Designing a minibinder for a GIY-YIG domain

The target is a GIY-YIG domain-containing protein from Bacteroidota.

Target sequence: MRDICCYILWSDMLMKFYTGACQFSLKDRIEKHNNGFYRGQHFSKQANDWRLFLKIEAIDYSHTIRIEQKVKSMKSSINIRNLKKYPELVENLKDSTRN

Starting binder sequence: SSAGMSREEVERLFRENVAALEAAFRSGDLEGIEDADDAMDMIIAEFADRLTPDDARFVEELRKLHHRLMLRILAEQQQ

Every structure and binding outcome described here comes from computation, and none has been measured.

1. The first candidate is D38E. In the starting design, D38 on the binder's second helix forms a salt bridge with target R29 and hydrogen bonds to target Y7, Y18 and Y38. Predicted affinity after D38E stands below that of the starting design, which remains the current lead. The glutamate still bonds to Y7 and Y18 and reaches the backbone of target A21, but it loses the salt bridge and the bond to Y38. Since the charge is unchanged, the likely cause is the extra methylene, which displaces the carboxylate.

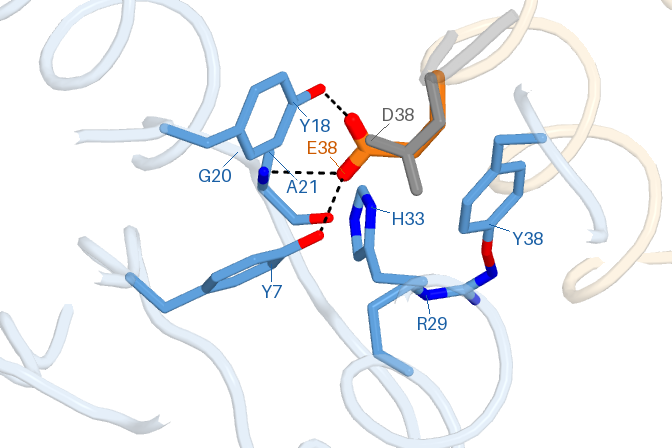
Binder replacement D38E, with the old side chain in gray, the new one in orange, and target residues including Y7, Y18, R29 and Y38 in blue. In every panel, a dashed line is a polar contact in that particular model; only those that persist from model to model count as bonds in the text.

2. M42A replaces a second-helix methionine that rests against target Y38 and F43. According to the prediction, this variant binds worse than the current lead, and it is dropped. It cannot be placed reliably on the target, so there are no new contacts to interpret. Alanine is plausibly too small to cover this aromatic surface.

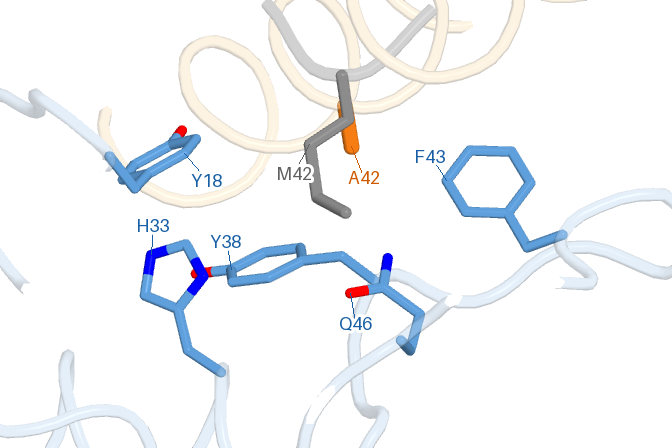
M42A, shown with target Y18, H33, Y38 and F43.

3. H67M lies on the binder's third helix, where the histidine touches target Q69. Once H67M is made, the modelled interaction is about as strong as before, and the current lead stays. Methionine also touches only Q69, which suggests that a flexible nonpolar chain can stand in for histidine here without adding anything.

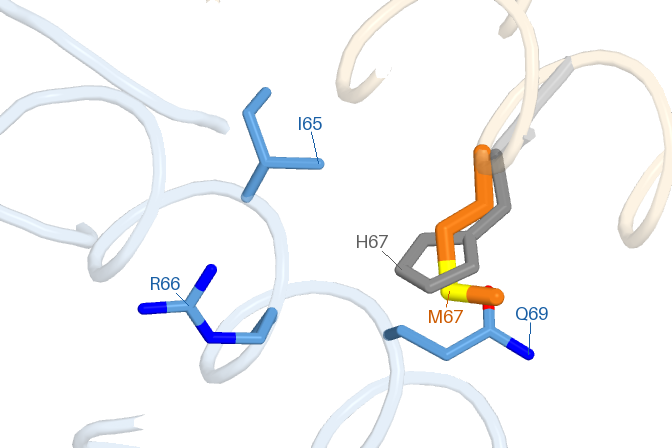
H67M, shown with target I65, R66 and Q69.

4. A45D changes a second-helix alanine that has no consistent contact with the target. The replacement is predicted to strengthen binding, and this candidate becomes the current lead. D45 forms a salt bridge with target K72. Elsewhere, binder R63 now lies near that same positive lysine, and binder E46 no longer rests against target F43. The new charge pair probably outweighs these costs, showing how an idle position can be recruited to an interface.

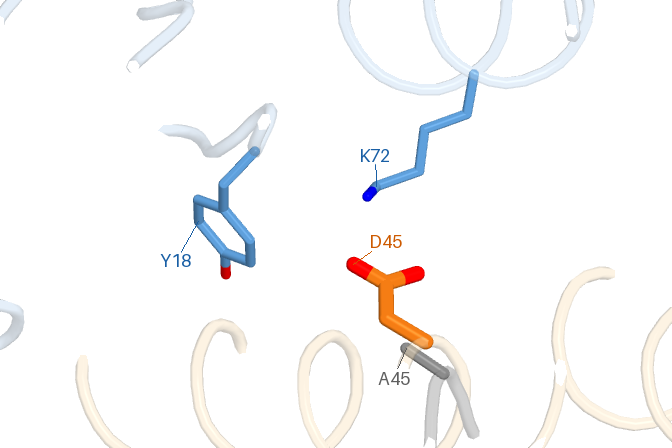
A45D, shown with target Y18 and K72.

5. D38E is now made in the design carrying D45. Here binder D38 pairs with target R29 and hydrogen bonds to target Y7, Y18, H33 and Y38. The variant shows a predicted loss of affinity against the current lead and is discarded. E38 keeps the bonds to Y7 and Y18, loses the other bonds and the salt bridge, and approaches the negative charge of target E68. Hydrogen bonds depend on distance and angle, and this site appears to suit the shorter acid.

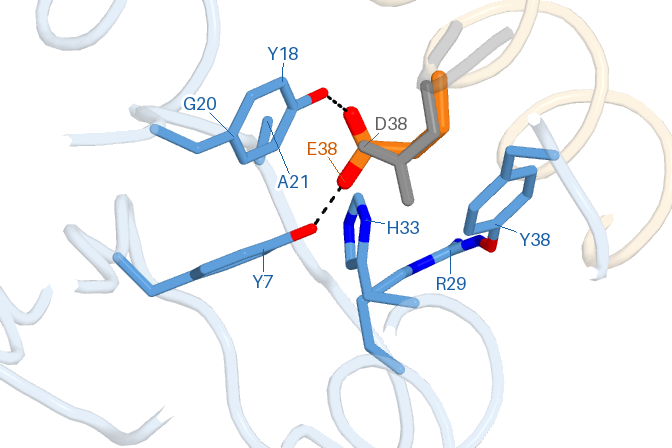
D38E, shown with target Y7, Y18, R29, H33 and Y38.

6. L74F replaces a third-helix leucine lying against target Y61 and S62. Following L74F, the complex is predicted to be less stable, so leucine stays. Phenylalanine touches Y61 but not S62, and other contacts go too, including binder I33 with target Y61 and binder L71 with target R66. The rigid ring may be too bulky to let its neighbors settle against the target.

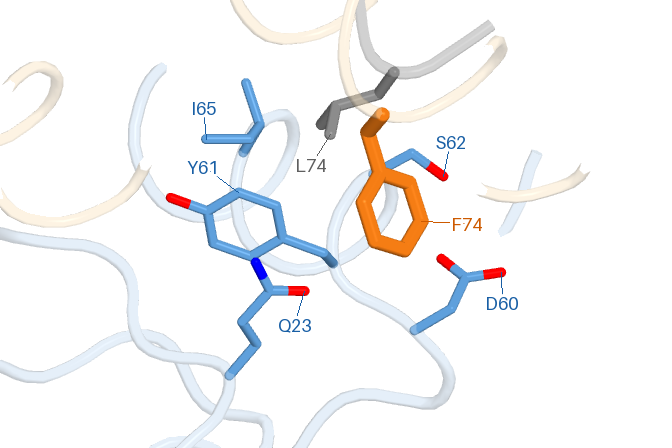
L74F, shown with target Y61, S62 and I65.

7. L30V shortens a second-helix side chain that touches target Q23. Computed affinity after L30V is roughly level with that of the current lead, which is retained. Valine still reaches Q23, while binder H67 gains a hydrogen bond to target Q69 and binder I33 loses contact with target Y61. The contact with Q23 apparently does not need leucine's full length.

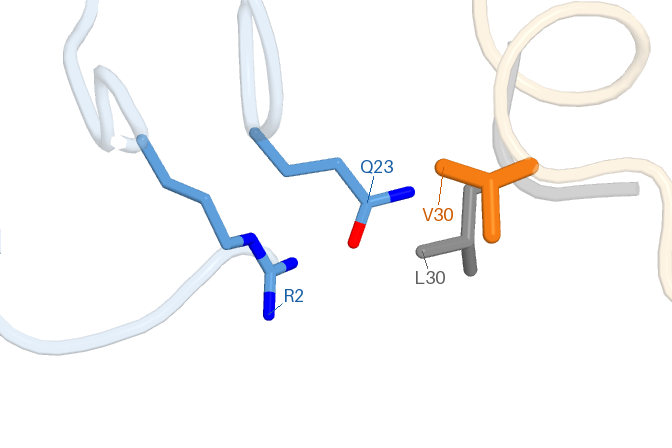
L30V, shown with target R2 and Q23.

8. H67Y replaces the binder histidine whose only partner is target Q69. According to the prediction, this variant binds far better than the current lead and takes its place, carrying A45D along. Tyrosine lies across target I65, R66 and Q69. Elsewhere, binder M42 gains contact with target H33, and binder I33 loses target Y61. The broader footprint of the ring probably explains the gain, since histidine and methionine both reach only Q69.

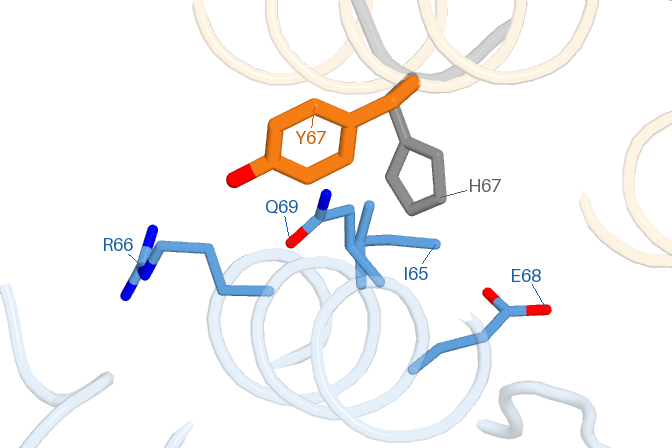
H67Y, shown with target I65, R66, E68 and Q69.

9. D38N+Y67D alters both contacting helices. Binder D38 bonds to target R29, Y7, Y18, H33 and Y38, while binder Y67 covers target I65, R66 and Q69. Once both replacements are made, the modelled interaction is severely undermined, and neither is kept. N38 loses the salt bridge and hydrogen bonds only to target Y7 and the A21 backbone. D67 bonds to Q69 but leaves I65 and R66. Both the lost charge and the lost ring could matter, and this candidate cannot separate them.

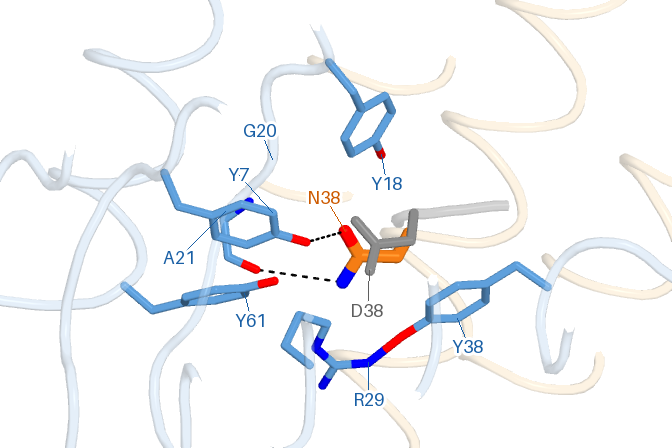
D38N, shown with target Y7, Y18, A21, R29 and Y38.

10. M42I+D49I changes two second-helix residues. M42 touches target Y18, H33 and Y38, and D49 forms a salt bridge with target K16. The pair is predicted to leave binding about unchanged, so the current lead stands. I42 keeps Y18 and Y38, while I49 only grazes K16. Unless the two effects cancel, isoleucine seems to supply nonpolar bulk that alanine lacks at position 42, and the K16 salt bridge seems to contribute little.

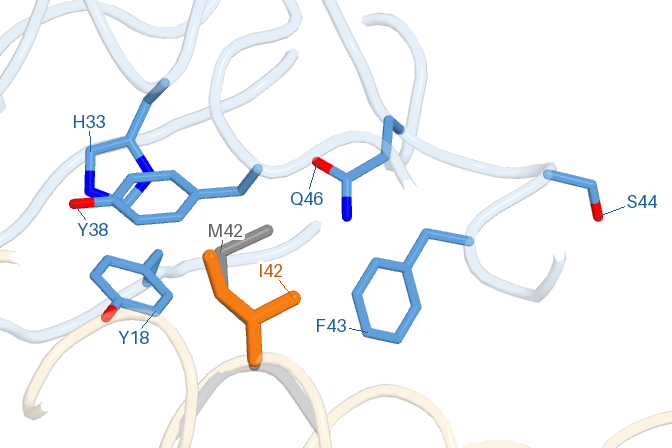
M42I, shown with target Y18, H33, Y38 and F43.

11. R57A+Y67D changes two third-helix residues. R57 has no lasting contact with the target, and Y67 spans target I65, R66 and Q69. The result is a predicted loss of affinity, and the candidate is set aside. A57 likewise makes no regular contact, D67 keeps only Q69, and binder L71 parts from target I65. Losing the ring is the likelier cause, because both candidates containing Y67D fare badly, although that replacement is not tested alone.

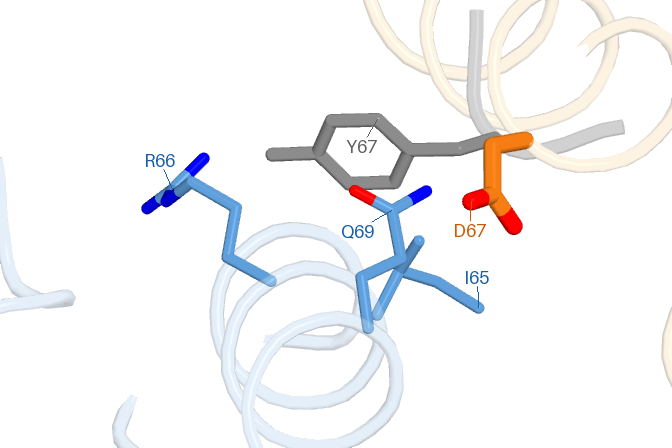
Y67D, shown with target I65, R66 and Q69.

12. Y67W puts a larger ring in place of the binder tyrosine that meets target I65, R66 and Q69. Following Y67W, the modelled complex is less stable than with the current lead, so tyrosine stays. Tryptophan keeps I65 and Q69 but misses R66, and binder M42 loses target H33. Ring shape, or perhaps the tyrosine hydroxyl, appears to matter more here than sheer aromatic area.

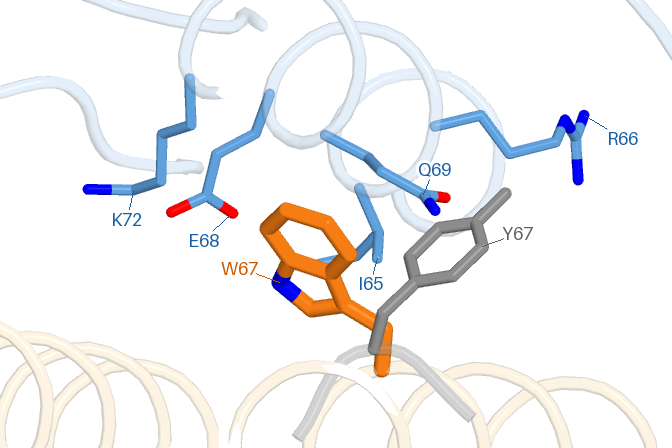
Y67W, shown with target I65, R66, E68, Q69 and K72.

13. D41N+L51A combines a second-helix replacement with one in a binder loop. D41 touches target Y18 and pairs with target K72, while lying near the like charge of target E68. L51 has no regular target partner. Predicted affinity after D41N+L51A stands above that of the current lead, and both replacements are carried forward. N41 gives up the salt bridge but still touches K72, and it hydrogen bonds to Y18 and E68. A51 gains no partner. Turning repulsion from E68 into a hydrogen bond is a plausible explanation, but an indirect contribution from L51A cannot be excluded.

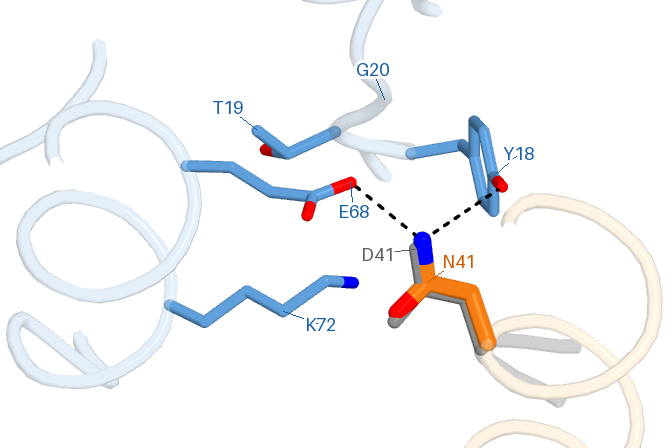
D41N, shown with target Y18, E68 and K72.

14. D37H replaces another second-helix aspartate close to the negative charge of target E68. According to the prediction, the variant binds much like the current lead, and it is not adopted. Histidine hydrogen bonds to E68 and touches target I65, while binder N41 loses contact with target K72. The new contacts look favorable, and they do not readily explain the absence of a gain.

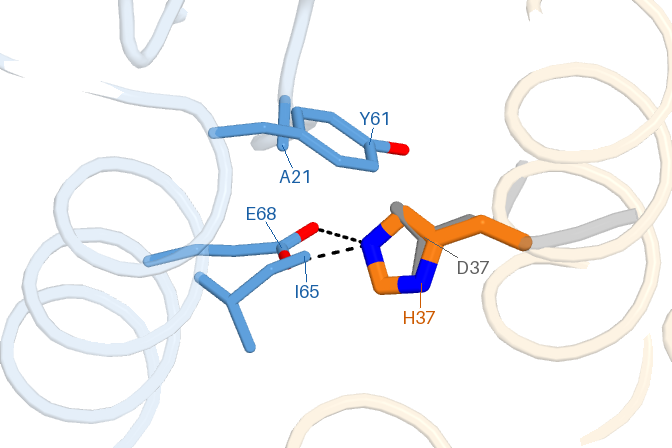
D37H, shown with target A21, Y61, I65 and E68.

15. L74I exchanges the binder leucine beside target Y61 and S62 for its isomer. Once L74I is made, the predicted strength of the interaction is essentially preserved, and the current lead stays. Isoleucine keeps both partners. Binder L71 gains target S62, while binder E34 loses target Y61. Taken with L74F, this suggests that position 74 suits a medium aliphatic side chain, with either branching pattern.

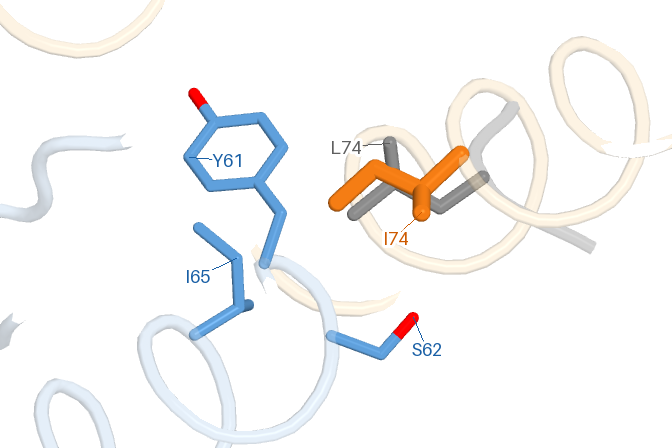
L74I, shown with target Y61, S62 and I65.

16. E46D+D49N changes the end of the binder's second helix, where E46 touches target F43 and D49 pairs with target K16. The combination is predicted to leave binding about the same and is not kept. D46 retains F43 and hydrogen bonds to the side chain and backbone of target S44. N49 touches K16 without a salt bridge. The gains and losses may balance, or these polar contacts may each be worth little.

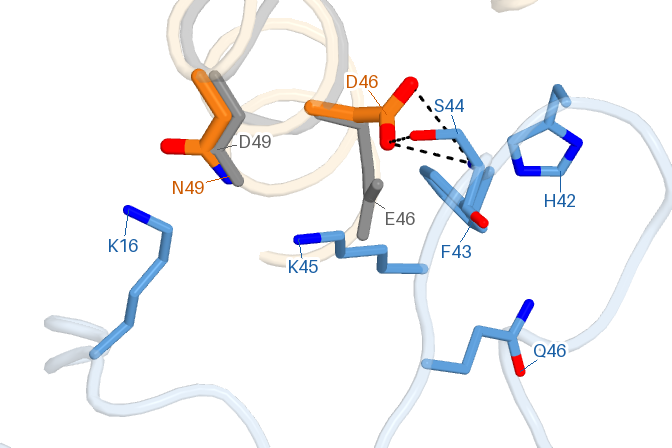
E46D+D49N, shown with target K16, F43 and S44.

17. M5Q+E46S replaces a binder loop residue and a second-helix residue, both of which touch target F43. The variant is near parity with the current lead in predicted affinity, so the lead is unchanged. Both new side chains still meet F43, as binder L13 now does. S46 also bonds to the F43 backbone and touches target S44. This part of the target seems to accept a range of side chains.

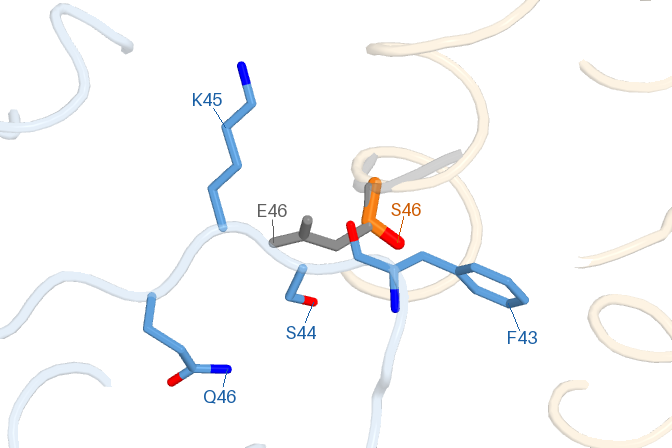
E46S, shown with target F43, S44, K45 and Q46.

18. D37N+D49P removes two second-helix acids, D37 near target E68 and D49 paired with target K16. Following D37N+D49P, the complex is predicted to be about equally stable, and the current lead is retained. N37 hydrogen bonds to E68, while P49 has no consistent target contact. Binder Y67 trades target R66 for a hydrogen bond to E68, and binder L71 gains target S62. A benefit at 37 could offset a cost at 49, but the other variants suggest that both positions are simply tolerant.

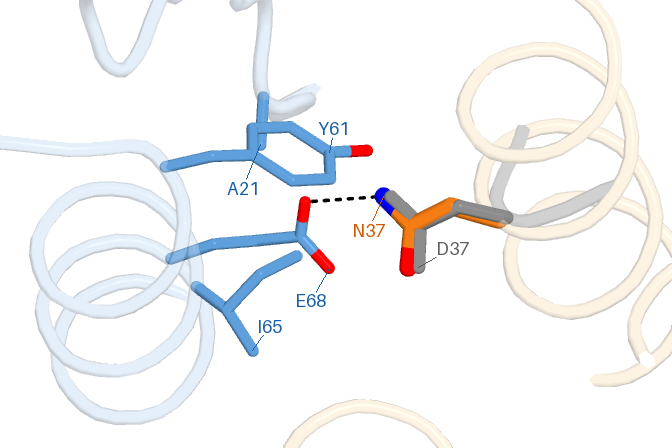
D37N, shown with target A21, Y61, I65 and E68.

The best design overall carries D41N+A45D+L51A+H67Y. It is predicted to bind far better than the starting design, and its interface is modelled with confidence.

Final binder sequence: SSAGMSREEVERLFRENVAALEAAFRSGDLEGIEDADDAMNMIIDEFADRATPDDARFVEELRKLHYRLMLRILAEQQQ

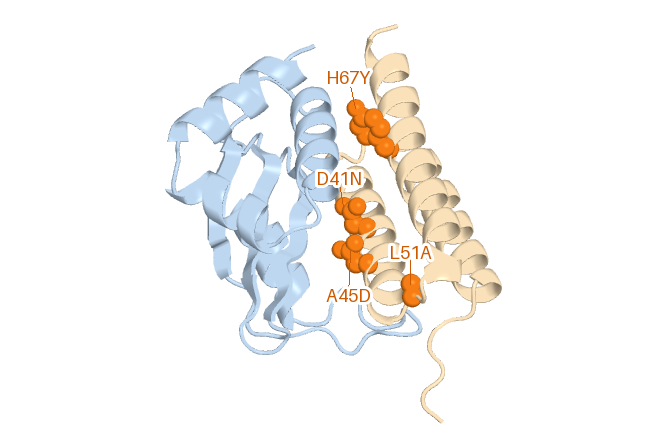
The whole final complex, with the target in pale blue, the binder in pale orange, and the side chains that differ from the start as orange spheres.

The predictions favor a binder whose second helix places acids against the target's positive residues. Binder D38 meets target R29 amid Y7, Y18, H33 and Y38, and D45 pairs with target K72. Binder E31, E34 and D35 add salt bridges to the target's R29 and K32 patch, though no candidate tests them. At binder position 41, beside target E68, a neutral amide appears suitable, with the caveat that it arrives together with L51A. Position 42 seems to need a sizeable nonpolar side chain, such as methionine or isoleucine, against target Y18 and Y38.

On the binder's third helix, the predictions favor tyrosine at 67, spanning target I65, R66 and Q69, and leucine or isoleucine at 74, against target Y61 and S62. Binder positions 5, 30, 37, 46 and 49 accept the replacements tried, many of them in pairs, without a clear change in predicted binding. The choices to avoid, by these predictions, are glutamate at 38, alanine at 42, tryptophan in place of tyrosine at 67, and phenylalanine at 74. Asparagine at 38 and aspartate at 67 also look unfavorable, on the evidence of combined replacements only.